# Reading a Nanobody Interface on YbeY

The target is the endoribonuclease YbeY, from the Terrabacteria group, an enzyme known for its part in ribosomal RNA maturation. The chosen site poses a mixed chemical problem. Its strands present greasy side chains, among them Phe6, Ile40, Phe66 and Phe78. Beside them lies a strongly acidic stretch with Asp68, Asp70, Glu71 and Glu72, and a helix adds Glu46, Lys49, Ile50, Gln53 and Tyr54. A binder has to bury oily surface and answer negative charge at the same time.

Every structure and binding effect below was computed by a model; none was measured at the bench.

Target sequence: MEINFFNNYGDINFDFQKILDDIASIFTNQENIKENISVICINNDEMQKINNQYRNLDCSTDVLSFPDRDEEYLGDIFISIDKVYEQAKQYNHSVEREFAFLLTHGILHLLGYDHENTNDEKKMIAKQEEILKKYRRV

The binder is a nanobody, which meets its target through three loops, CDR1, CDR2 and CDR3. Its residues are numbered straight along the chain, not by an antibody scheme.

Starting binder sequence: EVQLQESGGGLVQAGGSLRLSCAASGSDFIILKRGWYRQAPGKQREVVAVIRLSGNEFYVDSVKGRFTISRDNAKNTVYLQMNSLKPEDTAVYYCNVSIISGPGGDEWGKGTLVTVSS

In silico complex, binder last:
């Protein structure tokens, strides 16, 4: 997995590149994922514009995943860096952990995990915890 | 709002070449991919080539090795170089930009006619 990173937010005050590299390595080596993704970092206002364009009130305000799968590509992930800072403070953990959480969540959506029902939600949460446990060890 | 303008269509003999251009203008926005689609008379619109934000390219099998998609980000322009044209390539060619992957984020040009005579 190669992550193509695009910063449309501005100044990001944590080591996002290390997190991108570590998570990509886990998906490549542990999950055998070869396809590429793009990650676009934005603010809350830009996230709201994207949500309004789809007219979907059920869209996440922190991470959005857009599947665009072929033999070499999975799709695109938008992450609100404003939400990373807000949620890290709200949940009393590091911004690095919050970014890794949202990134992992977005990748699992591109891979076809969802939470439309209780069983799918349990599988997604279990997989997400597994990936983040490996990330914390690295 | 994104506005798209195609150019470079026309009449060409089989084995010939054309270069299509599509200039994008409008509001500040993130373009995830740019593409060329075509619609022959009486047929559904089909993908021809796509270039993603990453630079990843996709081609339909019928044009692989003959067509090349490229971009100039400074000019907000995407190109389609069409070589070794065949009568079956005759269609209206449409420029597309996808702001978000999926039907809700697509903007379309008005199209440019390409006619390949045998």
């Amino acid at each position: 997995m190669e992550i193509n990173f695009f910063n449309n937010y501005g100044d990001i005050n944590f080591d996002f590149q290390k997190i991108l590299d570590d998570i990509a390595s886990i998906f490549t080596n542990q999950e055998n994922i070869k396809e590429n993704i793009s990650v676009i970092c934005i603010n809350n206002d830009e996230m709201q514009k994207i949500n309004n364009q789809y007219r979907n009130l059920d869209c996440s305000t922190d991470v959005l995943s857009f599947p665009d799968r072929d033999e070499e590509y999975l799709g695109d992930i938008f992450i609100s860096i404003d939400k990373v800072y807000e949620q890290a403070k709200q949940y009393n953990h590091s911004v690095e952990r919050e970014f890794a959480f949202l990134l992992t969540h977005g990748i699992l959506h591109l891979l076809g995990y969802d939470h439309e029902n209780t069983n799918d939600e349990k599988k997604m949460i279990a997989k997400q915890e597994e990936i983040l446990k490996k990330y914390r060890r690295v | 709002e994104v506005q798209l303008q195609e150019s470079g269509g026309g009449l060409v003999q089989a084995g010939g070449s054309l270069r299509l251009s599509c200039a994008a203008s409008g509001s500040d926005f993130i373009i995830l991919k740019r593409g060329w689609y075509r619609q022959a008379p009486g047929k559904q619109r089909e993908v021809v080539a796509v270039i993603r934000l990453s630079g990843n390219e996709f081609y339909v099998d019928s044009v692989k090795g003959r067509f090349t998609i490229s971009r100039d980000n400074a000019k907000n322009t995407v190109y389609l170089q069409m070589n070794s044209l065949k009568p079956e390539d005759t269609a209206v060619y449409y420029c597309n930009v996808s702001i978000i992957s999926g039907p809700g984020g697509d903007e379309w040009g008005k199209g440019t006619l390409v006619t390949v005579s045998s």

In the starting model, binder Leu32 lay on target Asp76 and Phe78, Leu53 on Phe6 and Ile40, and Ile100 on Ile50, Tyr54 and Phe66. Binder Lys33 and Arg52 formed salt bridges to the acidic stretch.

## CDR1 position 30 and the greasy center

If Ile30→Tyr, Ser54→Ala, Asn56→His and Gly104→Leu were introduced together, the predicted verdict for binding was a large improvement. Ile30 in CDR1 had made only glancing contact with the target; Tyr30 packed against Glu46, Ile50 and Phe78. In CDR3, Leu104 settled on Phe66, where Gly104 had only grazed Gln53. In CDR2, His56 reached Asn4 and Tyr73, while Ala54 kept the contact Ser54 had made with Asn4. The likely reason is added nonpolar and aromatic surface against a greasy site, though the four mutations were not separated. This variant became the best design so far.

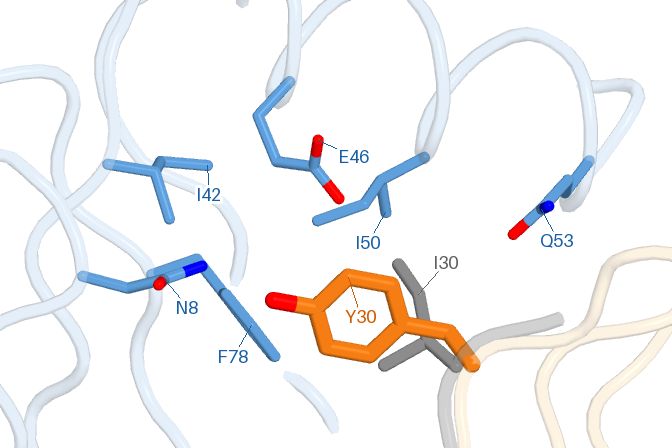
Close-up of Ile30→Tyr, with the old side chain in gray, the new one in orange and target residues Asn8, Ile42, Glu46, Ile50, Gln53 and Phe78 in blue; the old binder is laid onto the new pose. In every panel, a dashed line is a polar contact in that particular model; the discussion ignores those that don't recur across predictions.

Asp28→Ser, Tyr30→Val and Glu57→Ile rendered the binder far less potent at binding the target, according to the prediction. Val30 still touched Phe78 but lost Glu46 and Ile50, plausibly because it is smaller than tyrosine and has no ring. Position 28 only brushed Gln53 before and after, and position 57 had no steady contact either way, so the contacts say little about those two. The best design so far stayed in place.

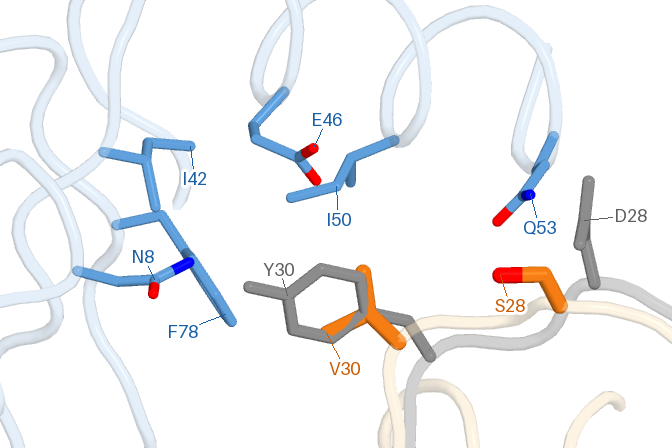
Close-up of Tyr30→Val and Asp28→Ser, with target residues Asn8, Ile42, Glu46, Ile50, Gln53 and Phe78.

With Tyr30→Phe, Phe58→Leu and Pro103→Met, the predicted affinity of the binder for the target fell a long way. The model could not place this variant reliably, so only the old contacts can guide us. Tyr30 had packed on Glu46, Ile50 and Phe78, Phe58 in CDR2 on Glu72, and Pro103 had grazed Tyr54. Phenylalanine keeps the ring and loses only the hydroxyl, so that change alone does not obviously explain so large a drop. The variant was set aside.

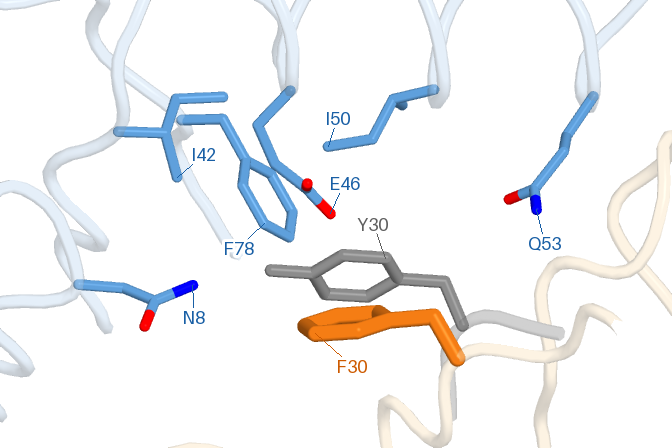
Close-up of Tyr30→Phe, with the variant laid onto the earlier design's pose and target residues Asn8, Ile42, Glu46, Ile50, Gln53 and Phe78 shown.

Phe29→His, Tyr30→Arg, Arg52→Gly and Ser101→Lys made a variant worth a look, because it was predicted to impair binding badly. Again there was no dependable model of the new contacts. Arg52 in CDR2 had held salt bridges to Asp68 and Asp70 and lain against Tyr73; glycine has no side chain to do either, which may have contributed. Phe29 and Ser101 had only brushed Gln53. The earlier design was kept.

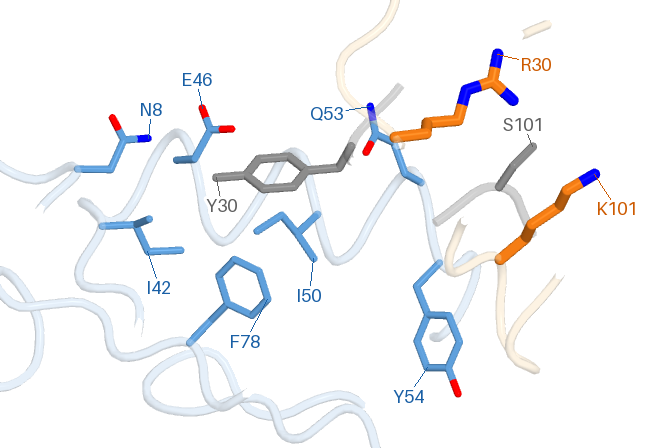
Close-up of Tyr30→Arg and Ser101→Lys, with the variant laid onto the earlier design's pose and target residues Asn8, Ile42, Glu46, Ile50, Gln53, Tyr54 and Phe78 shown.

## CDR2 position 52 and the acidic stretch

Substitution set Tyr30→Pro, Arg52→Asp, Ala54→Val and Gly102→Asn; predicted standing against the best design so far: far below it. Arg52→Asp replaced a positive charge with a negative one opposite Asp68 and Asp70, where repulsion would be expected. The other mutations touched working positions too: Tyr30 on the greasy center, Ala54 on Asn4, and Gly102, whose backbone had bonded to that of Gln53. With no trustworthy pose, their shares cannot be told apart, and the variant was dropped.

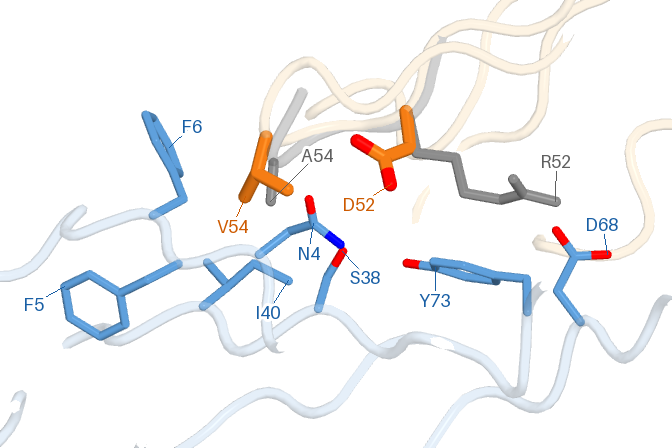
Close-up of Ala54→Val and Arg52→Asp, with the variant laid onto the earlier design's pose and target residues Asn4, Phe5, Phe6, Ser38, Ile40, Asp68 and Tyr73 shown.

If Leu32→Met, Arg52→Pro, His56→Met and Pro103→Leu were introduced, the computed verdict for binding was a severe impairment. Proline carries no charge, so it could not replace Arg52's salt bridges to Asp68 and Asp70. Leu32 had packed on Phe66 and Phe78, and His56 on Asn4 and Tyr73; what became of those contacts is unknown, since the predicted pose was unreliable. The best design so far did not change.

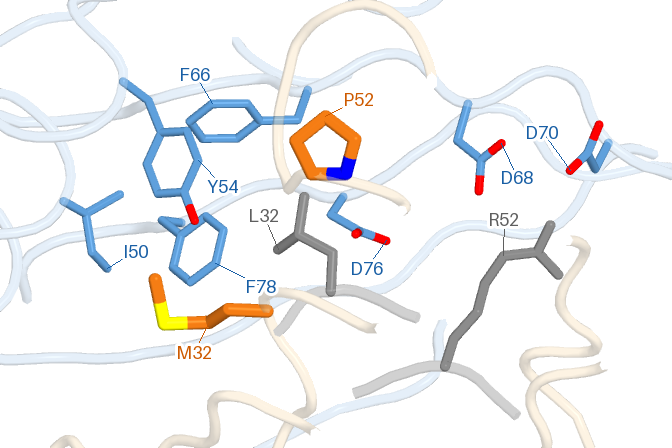
Close-up of Leu32→Met and Arg52→Pro, with target residues Ile50, Tyr54, Phe66, Asp68, Asp70, Asp76 and Phe78.

Phe29→Tyr, Arg52→Lys, Ile100→Val and Gly102→Lys rendered the binder far less potent at binding the target in the model's estimate. Here position 52 kept its positive charge, so loss of charge there cannot be the explanation. Ile100 had packed on Gln53, Tyr54 and Phe66, and valine offers slightly less nonpolar surface, but this is a modest change for a large drop. Without a sound pose the cause stays open. The variant was not carried forward.

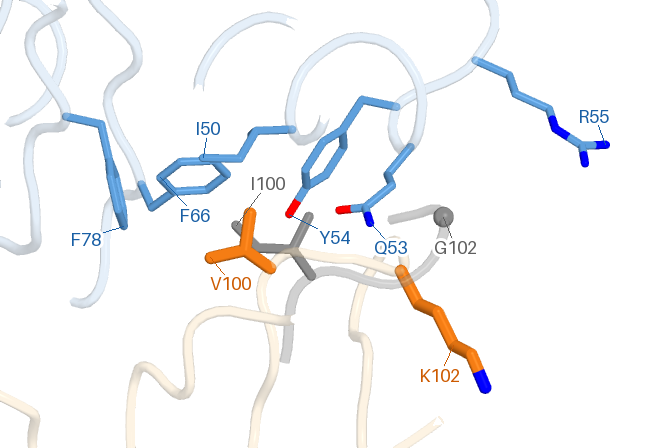
Close-up of Ile100→Val and Gly102→Lys, with target residues Ile50, Gln53, Tyr54, Arg55, Phe66 and Phe78.

With Lys33→Arg, Leu53→Ile, Phe58→Tyr and Ser98→Tyr, the predicted affinity of the binder for the target rose. Arg33 kept the salt bridge to Asp68 and also packed on it. Ile53 held the same places on Ile40 and Phe78. Tyr58 stayed against Glu72 and added a hydrogen bond to Glu71, while Tyr98, replacing a serine without steady contact, lay on Pro67 and Asp68 and bonded to the backbone of Pro67. Tyrosine's mix of ring and hydroxyl plausibly suited this polar edge. This variant became the best design so far.

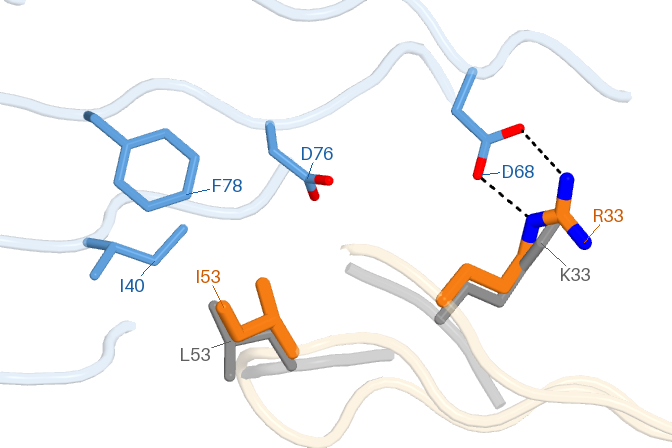
Close-up of Leu53→Ile and Lys33→Arg, with target residues Ile40, Asp68, Asp76 and Phe78.

Arg52→Lys, Ala54→Arg and Ser101→Leu were worth a look together, because they were predicted to impair binding strongly. Lysine again preserved the charge facing Asp68 and Asp70, so charge alone does not account for the result. Ala54 had sat on Asn4, and the much larger arginine may have fitted poorly there. No reliable pose was available to check this, and the earlier design remained the reference.

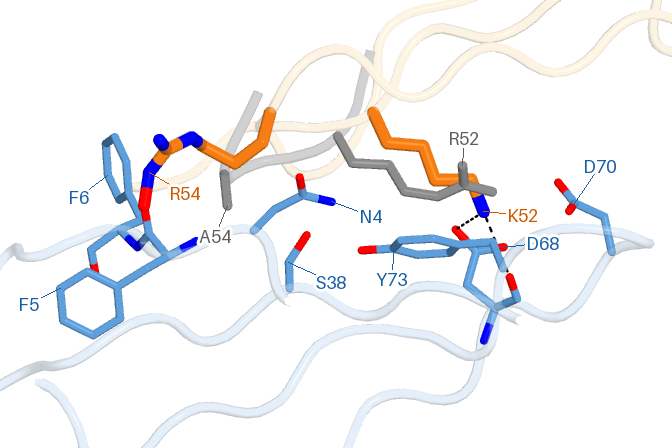
Close-up of Ala54→Arg and Arg52→Lys, with target residues Asn4, Phe5, Phe6, Ser38, Asp68, Asp70 and Tyr73.

## Nonpolar contacts across the three loops

Substitution set Tyr30→Phe, Ile53→Asn and Leu104→Asn; predicted standing against the best design so far: below it. Phe30 kept Ile50 but lost Phe78. Asn53 merely skimmed the surface where Ile53 had packed on Ile40 and Phe78, and Asn104 let go of Phe66. Putting polar asparagine in greasy surroundings is a reasonable explanation. New contacts from Leu32 to Asp76 and from Ile100 to Ile50 evidently did not compensate, and the variant was passed over.

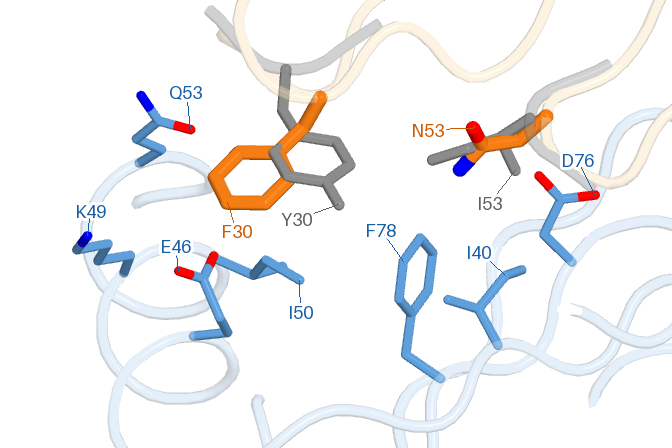
Close-up of Tyr30→Phe and Ile53→Asn, with target residues Ile40, Glu46, Lys49, Ile50, Gln53, Asp76 and Phe78.

If Tyr30→Leu, Tyr58→Asn and Ile100→Thr were introduced, the predicted verdict for binding was an impairment. Leu30 still packed on Ile50 and Phe78, so the listed contacts show no loss there. Asn58 gave up the hydrogen bond to Glu71 and barely met Glu72, and Thr100 kept Tyr54 and Phe66 but not Gln53. The smaller side chains at 58 and 100 probably covered less of the target. The best design so far was retained.

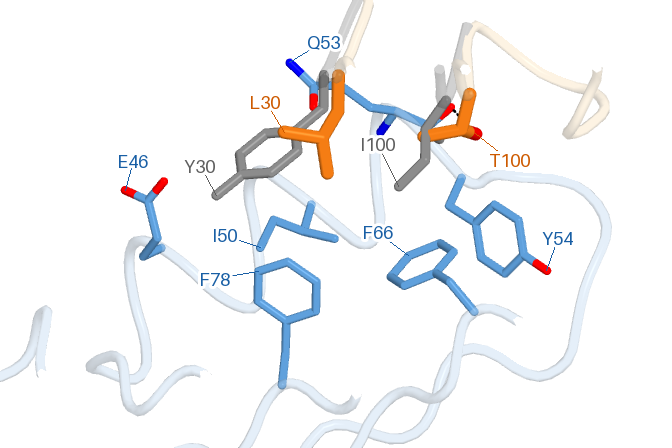
Close-up of Ile100→Thr and Tyr30→Leu, with target residues Glu46, Ile50, Gln53, Tyr54, Phe66 and Phe78.

Tyr30→Phe, His56→Phe, Tyr98→Leu and Ile99→Val rendered the binder less potent at binding the target, by prediction. Leu98 stayed on Asp68 but lost Pro67 and the hydrogen bond to its backbone, as expected of a side chain with no polar group. Phe30 kept Phe78 but not Ile50, and Phe56 kept Asn4 but not Tyr73. Position 99 had no steady contact before or after. The variant was not adopted.

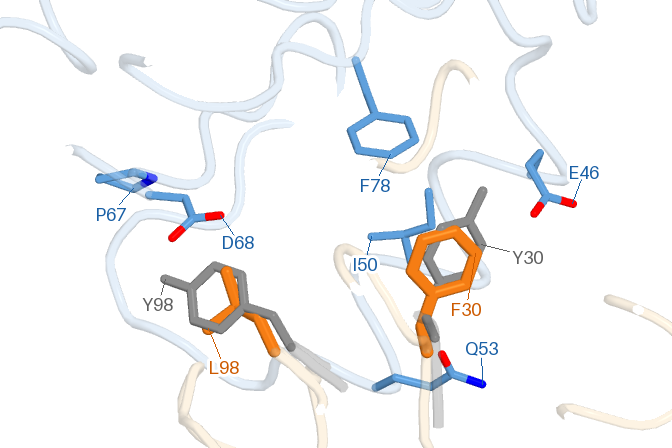
Close-up of Tyr30→Phe and Tyr98→Leu, with target residues Glu46, Ile50, Gln53, Pro67, Asp68 and Phe78.

## The helix-facing edge of CDR1 and CDR3

With Asp28→Ile, Glu57→Thr and Pro103→Gly, the predicted affinity of the binder for the target rose. Gly103 formed a backbone-to-backbone hydrogen bond with Gln53, where Pro103 had made no steady contact; proline's backbone lacks the N–H that glycine has, which may matter here. Phe29, itself unchanged, now packed on Lys49, Ile50 and Gln53. Some contacts were lost, including Tyr98's hydrogen bond to Pro67. Ile28 had no steady contact and Thr57 only grazed Glu72. This variant became the best design so far.

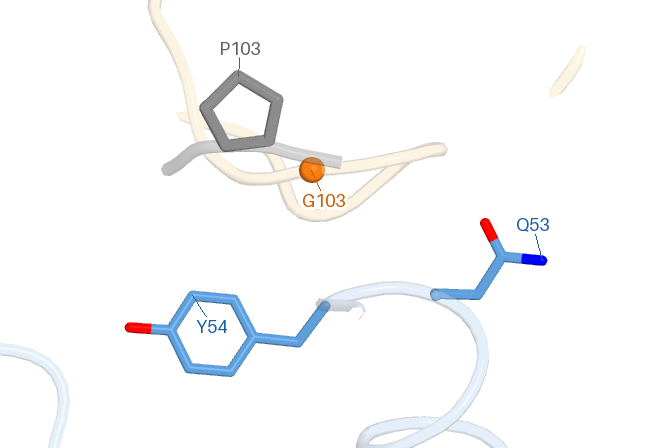
Close-up of Pro103→Gly, with target residues Gln53 and Tyr54.

Phe29→Tyr, Arg33→Gly, Ile53→Pro and Leu104→His were worth a look as a group, because they were predicted to impair binding severely. Glycine could not supply Arg33's salt bridge to Asp68, a likely part of the loss. Phe29 had packed on the helix, Ile53 on Ile40, Asp76 and Phe78, and Leu104 on Tyr54 and Phe66. The new pose was too uncertain to show which of these contacts survived. The earlier design stood.

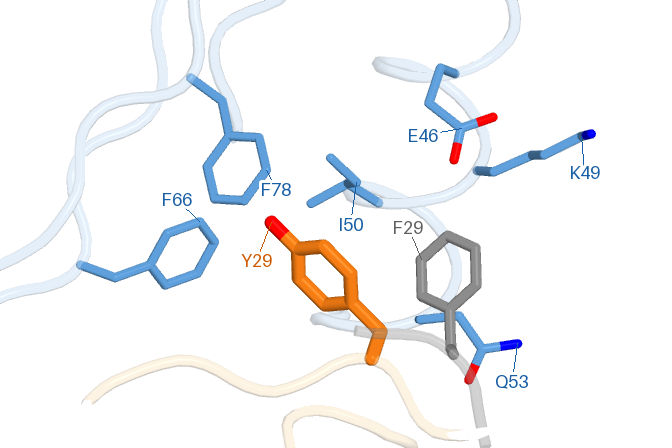
Close-up of Phe29→Tyr, with the variant laid onto the earlier design's pose and target residues Glu46, Lys49, Ile50, Gln53, Phe66 and Phe78 shown.

Substitution set Phe29→Ile, Arg52→Met, Ala54→Asn and Tyr58→His; predicted standing against the best design so far: far below it. Methionine is uncharged and could not maintain Arg52's salt bridges to Asp68 and Asp70. Phe29 had covered Lys49, Ile50 and Gln53, Ala54 had touched Asn4, and Tyr58 had packed on Glu72. The model offered no dependable replacement contacts, and the variant was discarded.

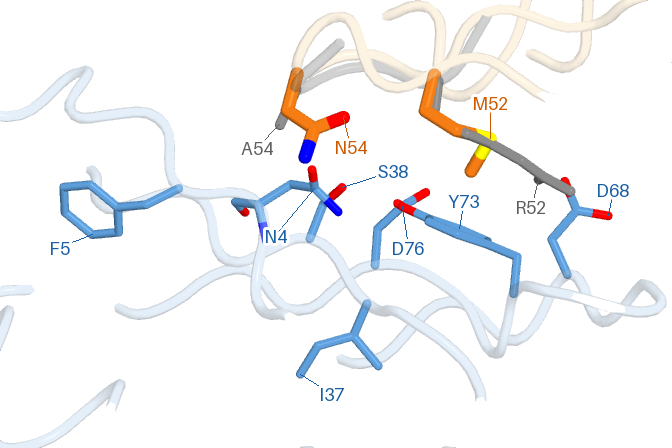
Close-up of Ala54→Asn and Arg52→Met, with the variant laid onto the earlier design's pose and target residues Asn4, Phe5, Ile37, Ser38, Asp68, Tyr73 and Asp76 shown.

The best design overall was therefore the one that gained Asp28→Ile, Glu57→Thr and Pro103→Gly. It was predicted to bind far better than the starting binder, with a confidently modelled interface.

Final binder sequence: EVQLQESGGGLVQAGGSLRLSCAASGSIFYILRRGWYRQAPGKQREVVAVIRIAGHTYYVDSVKGRFTISRDNAKNTVYLQMNSLKPEDTAVYYCNVYIISGGLGDEWGKGTLVTVSS

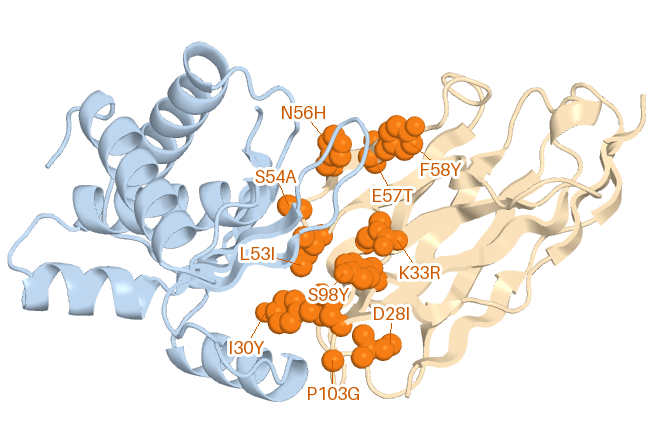
The whole final complex, with the target in pale blue, the binder in pale orange and the side chains that differ from the start as orange spheres.

## What this target wants from a binder

The predictions favored a greasy core flanked by positive charge. Tyrosine at position 30 served the center near Ile50 and Phe78; valine, phenylalanine, leucine, arginine and proline all appeared in weaker predicted variants, though never alone. Nonpolar side chains also suited positions 32, 53, 100 and 104, and asparagine at 53 and 104 coincided with lost contacts.

Against the acidic stretch, the predictions favored arginine at 33 and 52. Every replacement of Arg52 accompanied a large predicted loss, even lysine, so positive charge there may be necessary without being sufficient. Tyrosine at 58 and 98 fitted the edge of this stretch, and a small alanine at 54 is the cautious choice beside Asn4.

Along the helix, phenylalanine at 29 and glycines at 102 and 103 belonged to the best predicted interface, the glycines through backbone hydrogen bonds to Gln53. What to avoid follows: negative or uncharged side chains at 52, polar ones in the greasy core, and bulkier residues in place of the glycines. Because the mutations always came in groups, these are well-motivated leanings to test one at a time, not settled rules.